# Replacing residues in a nanobody against SpoVG

The target was the putative septation protein SpoVG from Mycoplasmatota: MQVTDVKIRKISGESRLRGVASITFDNSFVLNDIRVIEGARGIFIAMPSRKTTKGTFRDIAHPVNTETRQIIEECIKVKYQDLLDNPVEEEHEK

The starting binder was a 122-residue nanobody: QVQLQESGGGLVQAGGSLRLSCAASGRTDYIEYMGWFRQAPGKEREFVAAVRWYDGSTYNADSVKGRFTISRDNAKNTVSLQMNSLKPEDTAVYYCAAEGIARETYEGEMYWGQGTQVTVSS

Here is the predicted structure of the unmutated complex.
Amino acid sequence: MQVTDVKIRKISGESRLRGVASITFDNSFVLNDIRVIEGARGIFIAMPSRKTTKGTFRDIAHPVNTETRQIIEECIKVKYQDLLDNPVEEEHEK
Amino acid sequence: QVQLQESGGGLVQAGGSLRLSCAASGRTDYIEYMGWFRQAPGKEREFVAAVRWYDGSTYNADSVKGRFTISRDNAKNTVSLQMNSLKPEDTAVYYCAAEGIARETYEGEMYWGQGTQVTVSS
Repeated sequence: MQVTDVKIRKISGESRLRGVASITFDNSFVLNDIRVIEGARGIFIAMPSRKTTKGTFRDIAHPVNTETRQIIEECIKVKYQDLLDNPVEEEHEK
Repeated sequence: QVQLQESGGGLVQAGGSLRLSCAASGRTDYIEYMGWFRQAPGKEREFVAAVRWYDGSTYNADSVKGRFTISRDNAKNTVSLQMNSLKPEDTAVYYCAAEGIARETYEGEMYWGQGTQVTVSS
């Protein structure tokens, strides 16, 4: 399973939310609403999730192994850094 | 919010081993790191070890490197600290800690357990 496209909509503001990402796998499957978050020690991603009836949150989609999670995170981090380094190539601001 | 519950402390002779465990519940935040701090009488609380939650990377303070091993169990939302080759200077209250980010505000939060006593006798 290969990441074949990454899009990030950057979010400006005071919060730690830096963007919302979409990833396409094998030119065939898109996962939307991945959150790009500034953590205490760098950027991390969070899978799209839904609030349960118990008030907790559950991912609606997630990688099932470490290799896949690392691939997704790295692809998003590289794209995010590229948007910071090359503003003329960025997605729409907002 | 995140609630943390420690277990596994106790009394052990120098050179011995203990295993601490910490379970997280009420997980409404994104958890970034989970791990352990300790505080000896009359000293400041100090970092011991942490795991980066989503990829399993580990970090150890120099004073425990090679002796303590932190591990996680994502299925049970727990971290464990295996403490080997214990020394009297490891005597302290050990606190489980988690660094989280609130889902609705994206503000950083630090969560703490109540602490568990580890005593290493000579």

None of these binders was made or assayed; all structures and binding effects are predictions. Numbering is sequential along each chain and follows no antibody scheme.

The site centered on target strands bearing Ile37 and Phe44, joined by a loop containing Gly39, Ala40 and Arg41. Around them lay the target's Arg16, Arg35 and Phe57, and a helix carrying Glu73 and Lys77. The starting binder covered the hydrophobic center with Tyr30, Ile101 and Tyr106. Each trial altered the incumbent, meaning the best design so far.

## Trial 1: Y33Q+T105Q

In the binder, Tyr33 of CDR1 rested against target Arg41, and Thr105 of CDR3 grazed target Ser15. Modeling suggested that the binder lost affinity when both became glutamine. The variant could not be placed reliably. Losing an aromatic face against arginine may have mattered, but neither replacement was tried alone.

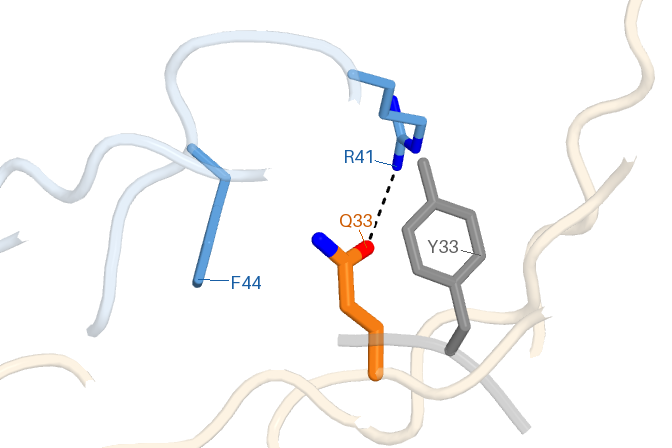
Y33Q near target Arg41 and Phe44, with the old side chain gray, the new one orange and target residues blue. In every panel, a dashed line is a polar contact in that particular model; the text goes by what most predictions agree on, which may be fewer bonds.

## Trial 2: Y54K

Tyr54 in CDR2 touched target Phe44, Arg69 and Glu73. With lysine there, the binder was predicted to bind less readily. No dependable pose emerged, though a positive charge may be unwelcome near target Arg69 and Lys77.

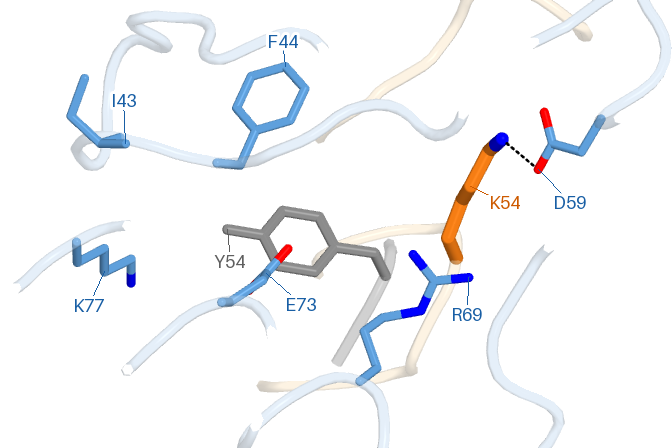
Y54K with target Phe44, Arg69, Glu73 and Lys77.

## Trial 3: E107V+E109S

In CDR3, Glu107 brushed target Arg16, while Glu109 had no lasting contact. Against the incumbent, this variant ranked higher for predicted binding and was carried forward. Neither Val107 nor Ser109 engaged the target steadily, so contacts did not explain the gain. Removing two nearby negative charges might have favored the loop's bound shape.

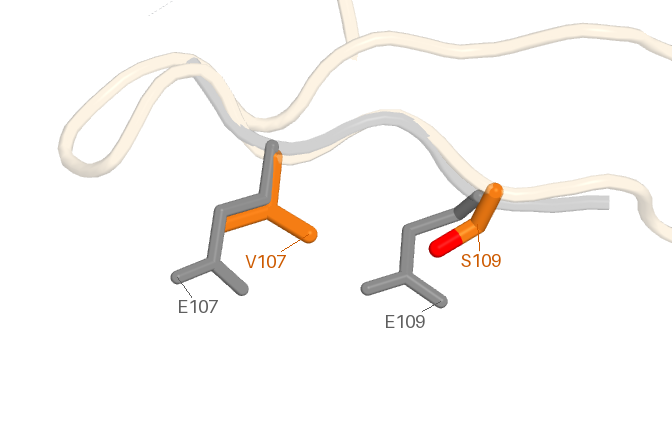
E107V+E109S, with no target residue close enough to draw.

## Trial 4: Y54E

In the new incumbent, Tyr54 lay against target Ile45, Met47, Arg69 and Glu73, with a backbone hydrogen bond to Arg69. Glutamate lowered the modeled affinity, and tyrosine stayed.

Glu54 formed a salt bridge with target Arg69 but gave up the ring's other partners. Binder Glu99 gained contacts with target Arg16 and Ala40, while binder Arg103 lost its hydrogen bond to target Ser49. The new interactions apparently did not repay the losses.

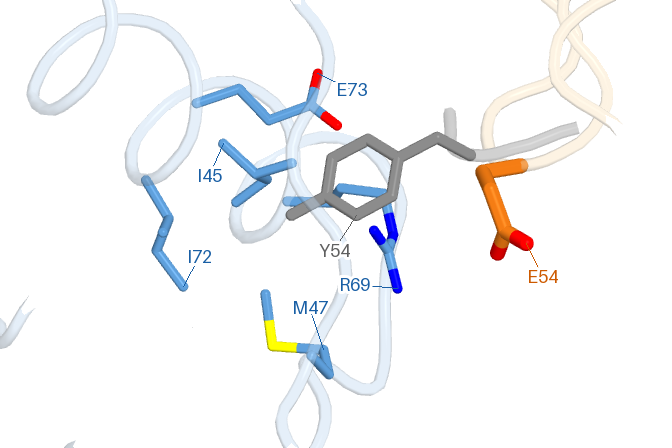
Y54E with target Ile45, Met47, Arg69 and Glu73.

## Trial 5: R27H+T28G

In CDR1, Arg27 had no regular partner, and Thr28 skimmed target Gly55 and Phe57. The variant was expected to bind about as before and was not kept. His27 lightly touched both target residues and Gly28 only Phe57, suggesting that this edge contributed little.

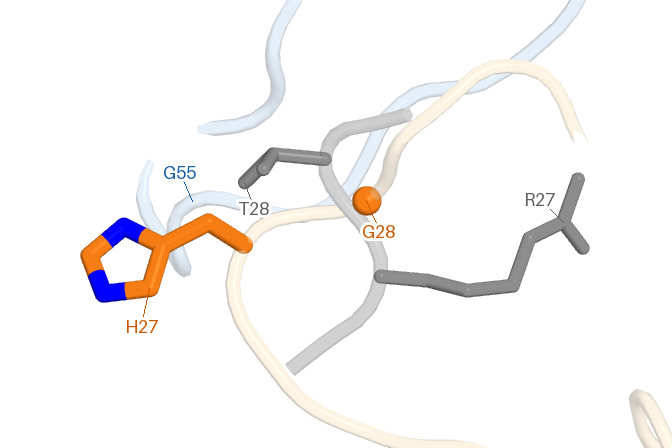
R27H+T28G near target Gly55, with the old binder laid onto the new pose.

## Trial 6: R103L+G108K

In CDR3, Arg103 hydrogen-bonded to target Ser49 and leaned on target Phe57, while Gly108 just reached target Arg16. Compared with the incumbent, the variant ranked far lower for predicted binding. Its placement was uncertain, and this trial alone could not separate losing the arginine from gaining the lysine.

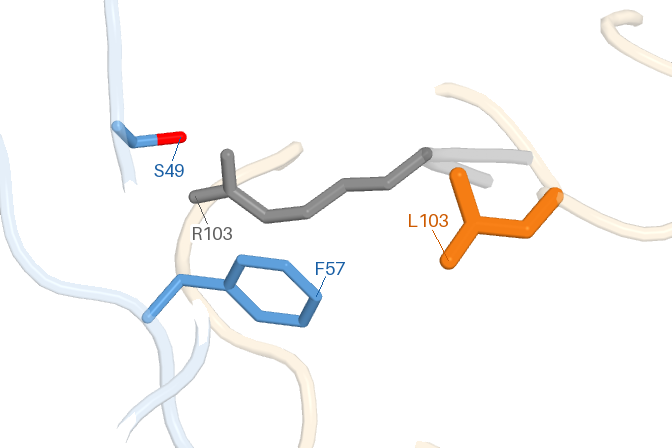
R103L near target Ser49 and Phe57, with the variant laid onto the earlier pose.

## Trial 7: E32G

Glu32 in CDR1 contacted target Gly39 and Phe44 and hydrogen-bonded to the backbone of target Ala40 and Arg41. Modeling suggested that the binder gained affinity with glycine, and this variant became the incumbent.

Gly32 only grazed target Phe44, but other binder residues found partners. Phe47 met target Arg41, Arg52 hydrogen-bonded to that residue's backbone, and Glu99 formed a salt bridge with target Arg16. Arg52 gave up its salt bridge to target Glu73. Removing the side chain plausibly let the target loop settle more snugly against the binder.

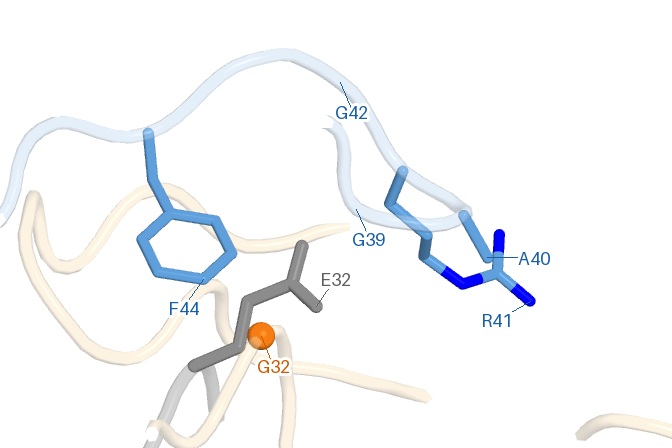
E32G beside target Gly39, Ala40, Arg41 and Phe44.

## Trial 8: A50G

Ala50 in CDR2 touched target Arg41. With glycine there, the binder was predicted to bind much as before, and alanine stayed. Gly50 made no lasting contact, so the methyl group seemed dispensable.

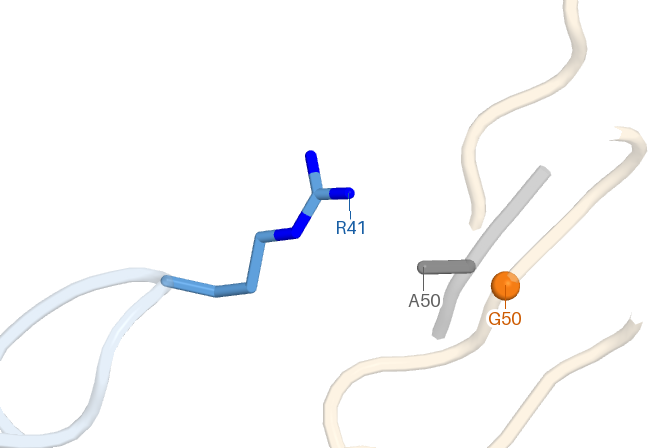
A50G beside target Arg41.

## Trial 9: Y106S

Tyr106 in CDR3 nestled against target Arg16, Leu17 and Ile37. It also hydrogen-bonded to target Arg35 and, backbone to backbone, to Arg16. The serine variant ranked far below the incumbent for computed binding and had no reliable pose. Serine keeps a hydroxyl but probably lacked the reach and packing surface of the ring.

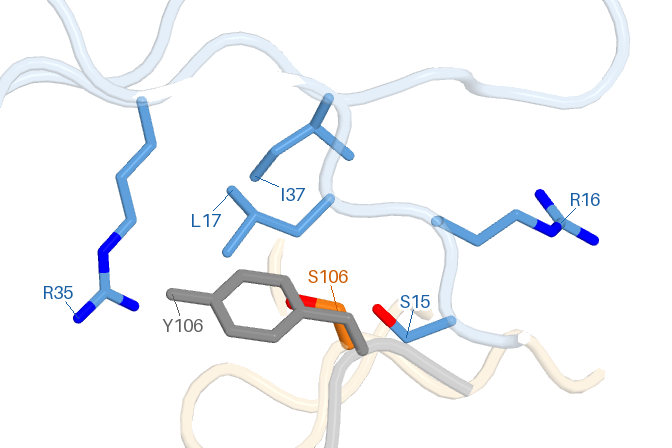
Y106S with target Arg16, Leu17, Arg35 and Ile37.

## Trial 10: I101P

Ile101 in CDR3 sat against target Arg16, Ile37 and Phe44. Modeling indicated a large loss of affinity with proline, and the complex was poorly defined. Proline likely filled this hydrophobic patch less well and may also have strained the loop.

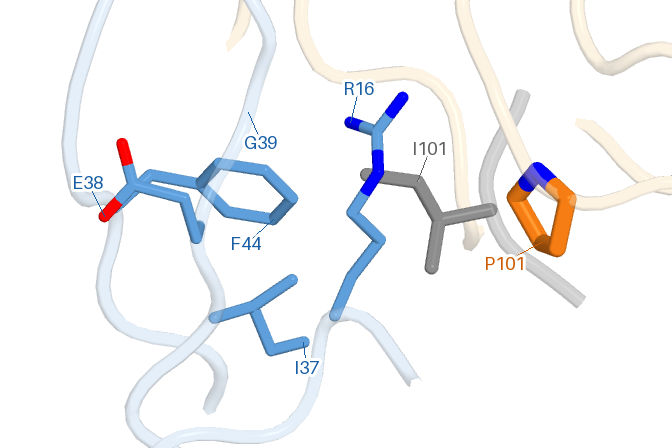
I101P near target Arg16, Ile37 and Phe44, with the variant laid onto the earlier pose.

## Trial 11: G108K

Binder Gly108, in faint contact with target Arg16, was now replaced alone. The variant was predicted to bind far less readily. Lys108 pressed against Arg16, binder Glu99 lost its salt bridge to that arginine, and binder Arg52 lost its hydrogen bond to the target's Ile43 backbone.

Added bulk and positive charge probably disturbed the fit. This replacement could have accounted for the loss in trial 6, leaving the effect of R103L unknown.

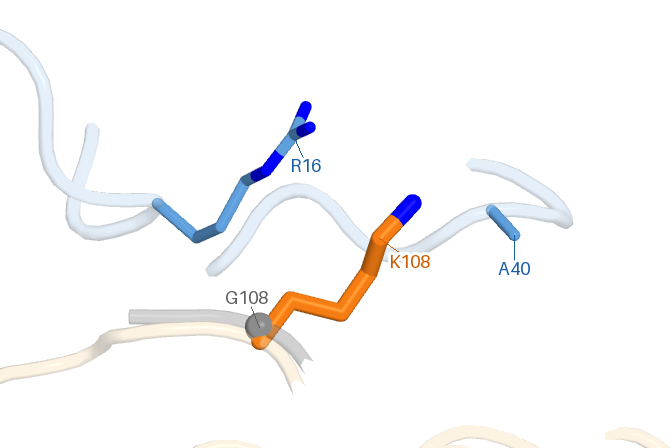
G108K with target Arg16 and Ala40.

## Trial 12: G32W

Binder Gly32 made only glancing contact with target Phe44. Against the incumbent, the tryptophan variant ranked far lower for predicted binding. Trp32 contacted target Gly39 and Phe44, but binder Arg52 lost its hydrogen bonds to the backbone of target Arg41 and Ile43. Together with E32G, this suggested that free space here was worth more than direct contact.

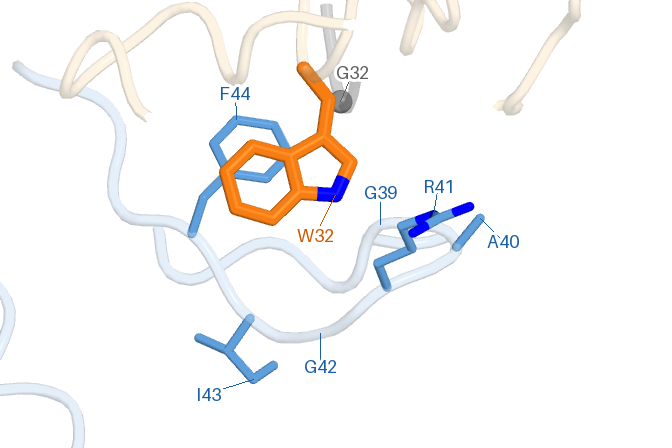
G32W beside target Gly39, Arg41, Ile43 and Phe44.

## Trial 13: Y106V

Binder Tyr106 still engaged target Arg16, Leu17, Arg35 and Ile37. With valine, the modeled affinity fell sharply, and no trustworthy pose emerged. A small hydrophobic side chain, like the small polar one before it, seemed unable to replace tyrosine's combined packing and hydrogen bonding.

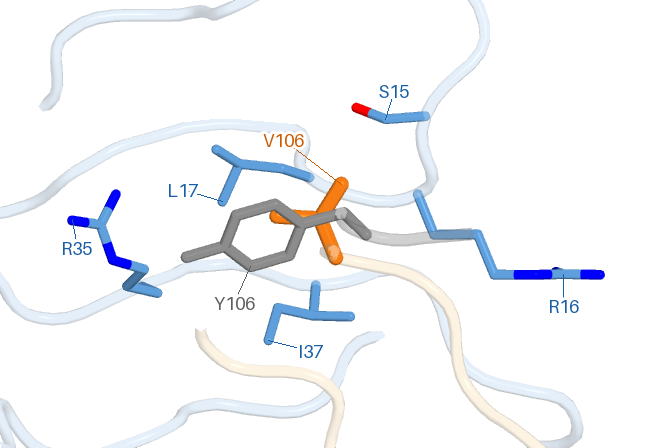
Y106V with target Arg16, Leu17, Arg35 and Ile37.

## Trial 14: I101D

Aspartate replaced binder Ile101, which had covered target Ile37 and Phe44 alongside Arg16. The variant was expected to bind far less readily and could not be positioned with confidence. Burying a charge on that patch was probably costly despite the nearby arginine, and, as with proline, isoleucine's shape was lost.

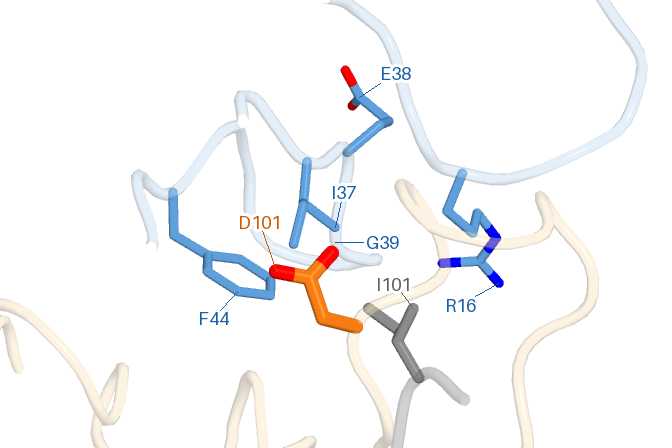
I101D near target Arg16, Ile37 and Phe44, with the variant laid onto the earlier pose.

## Trial 15: Y54E

In the incumbent, binder Tyr54 now touched only target Phe44. The glutamate variant ranked higher for predicted binding and was carried forward.

Glu54 kept the Phe44 contact, hydrogen-bonded to the target's Ile45 backbone and formed a salt bridge with target Lys77, although it also lay against the like-charged target Glu73. Binder Tyr33 and Glu104 gained contacts with target Ala40 and Phe57, respectively.

Only E32G distinguished this background from that of trial 4. It had apparently shifted the interface, leaving tyrosine less to do and offering glutamate different partners. A rejected replacement can therefore merit another try after the surroundings change.

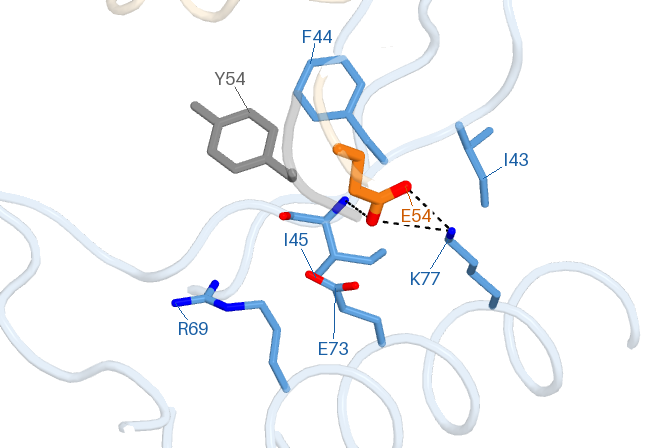
Y54E with target Phe44, Ile45, Glu73 and Lys77.

## Trial 16: E54H+E99Y

Binder Glu54 held the contacts just described. Glu99 in CDR3 paired with target Arg16, touched target Gly39 and Ala40, and hydrogen-bonded to the Ala40 backbone. Modeling suggested a large loss of affinity upon the double replacement, with no well-defined pose. Removing both salt bridges was a plausible cause, though the share of each replacement was unknown.

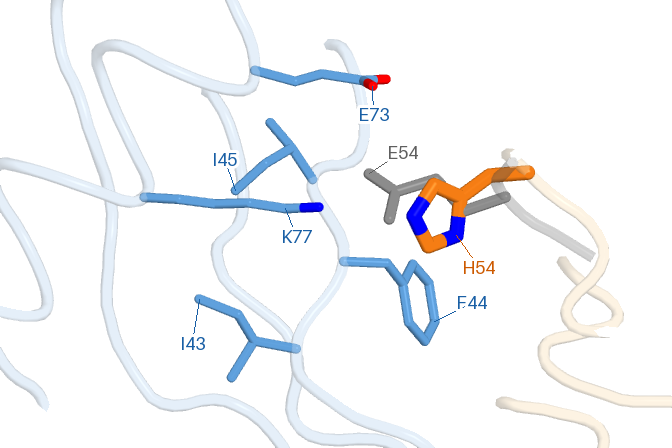
E54H near target Phe44, Ile45, Glu73 and Lys77, with the variant laid onto the earlier pose.

## Trial 17: R103Y

Binder Arg103 rested on target Phe57. With tyrosine there, the binder was predicted to bind far less readily. Tyr103 also rested on Phe57, so the contacts did not explain the loss.

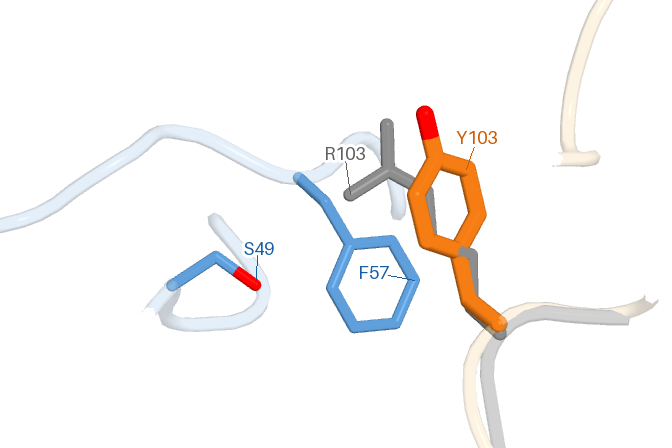
R103Y with target Ser49 and Phe57.

## The resulting design

The best design carried E32G+Y54E+E107V+E109S and ranked far above the start for predicted binding, with a confidently modeled interface.

Its sequence was: QVQLQESGGGLVQAGGSLRLSCAASGRTDYIGYMGWFRQAPGKEREFVAAVRWEDGSTYNADSVKGRFTISRDNAKNTVSLQMNSLKPEDTAVYYCAAEGIARETYVGSMYWGQGTQVTVSS

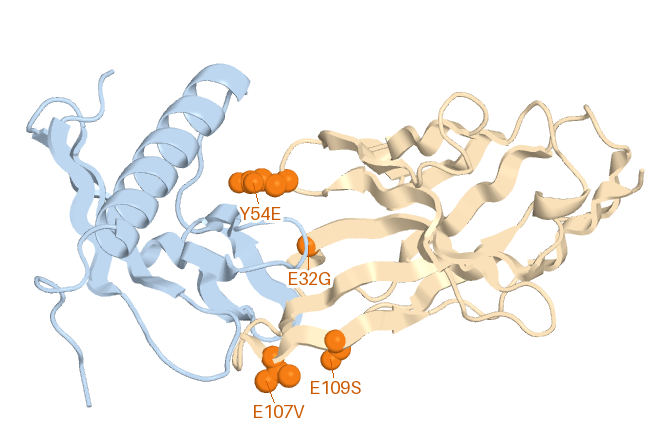
The final complex, with the target pale blue, the binder pale orange and the side chains that differ from the start as orange spheres.

## What this target wants from a binder

The predictions favored a hydrophobic center, with binder Tyr30 and Ile101 over target Ile37 and Phe44, and binder Tyr106 reaching target Leu17 and Arg35. Around it, they favored acidic side chains facing basic ones: binder Glu99 with target Arg16, Glu104 with target Lys51 and, once Gly32 was present, Glu54 with target Lys77. Glycine at 32 appeared to leave room for binder Tyr33, Phe47, Arg52 and Tyr59 to gather around target Arg41. Several of these roles, including those of Tyr30, Arg52 and Glu104, rested on modeled contacts alone.

In the binder, the predictions also favored keeping Arg103 and Gly108, and preferred Val107 with Ser109 to the original glutamates. They disfavored bulk at 32, lysine at 54 or 108, proline or aspartate at 101, tyrosine at 103 and small side chains at 106.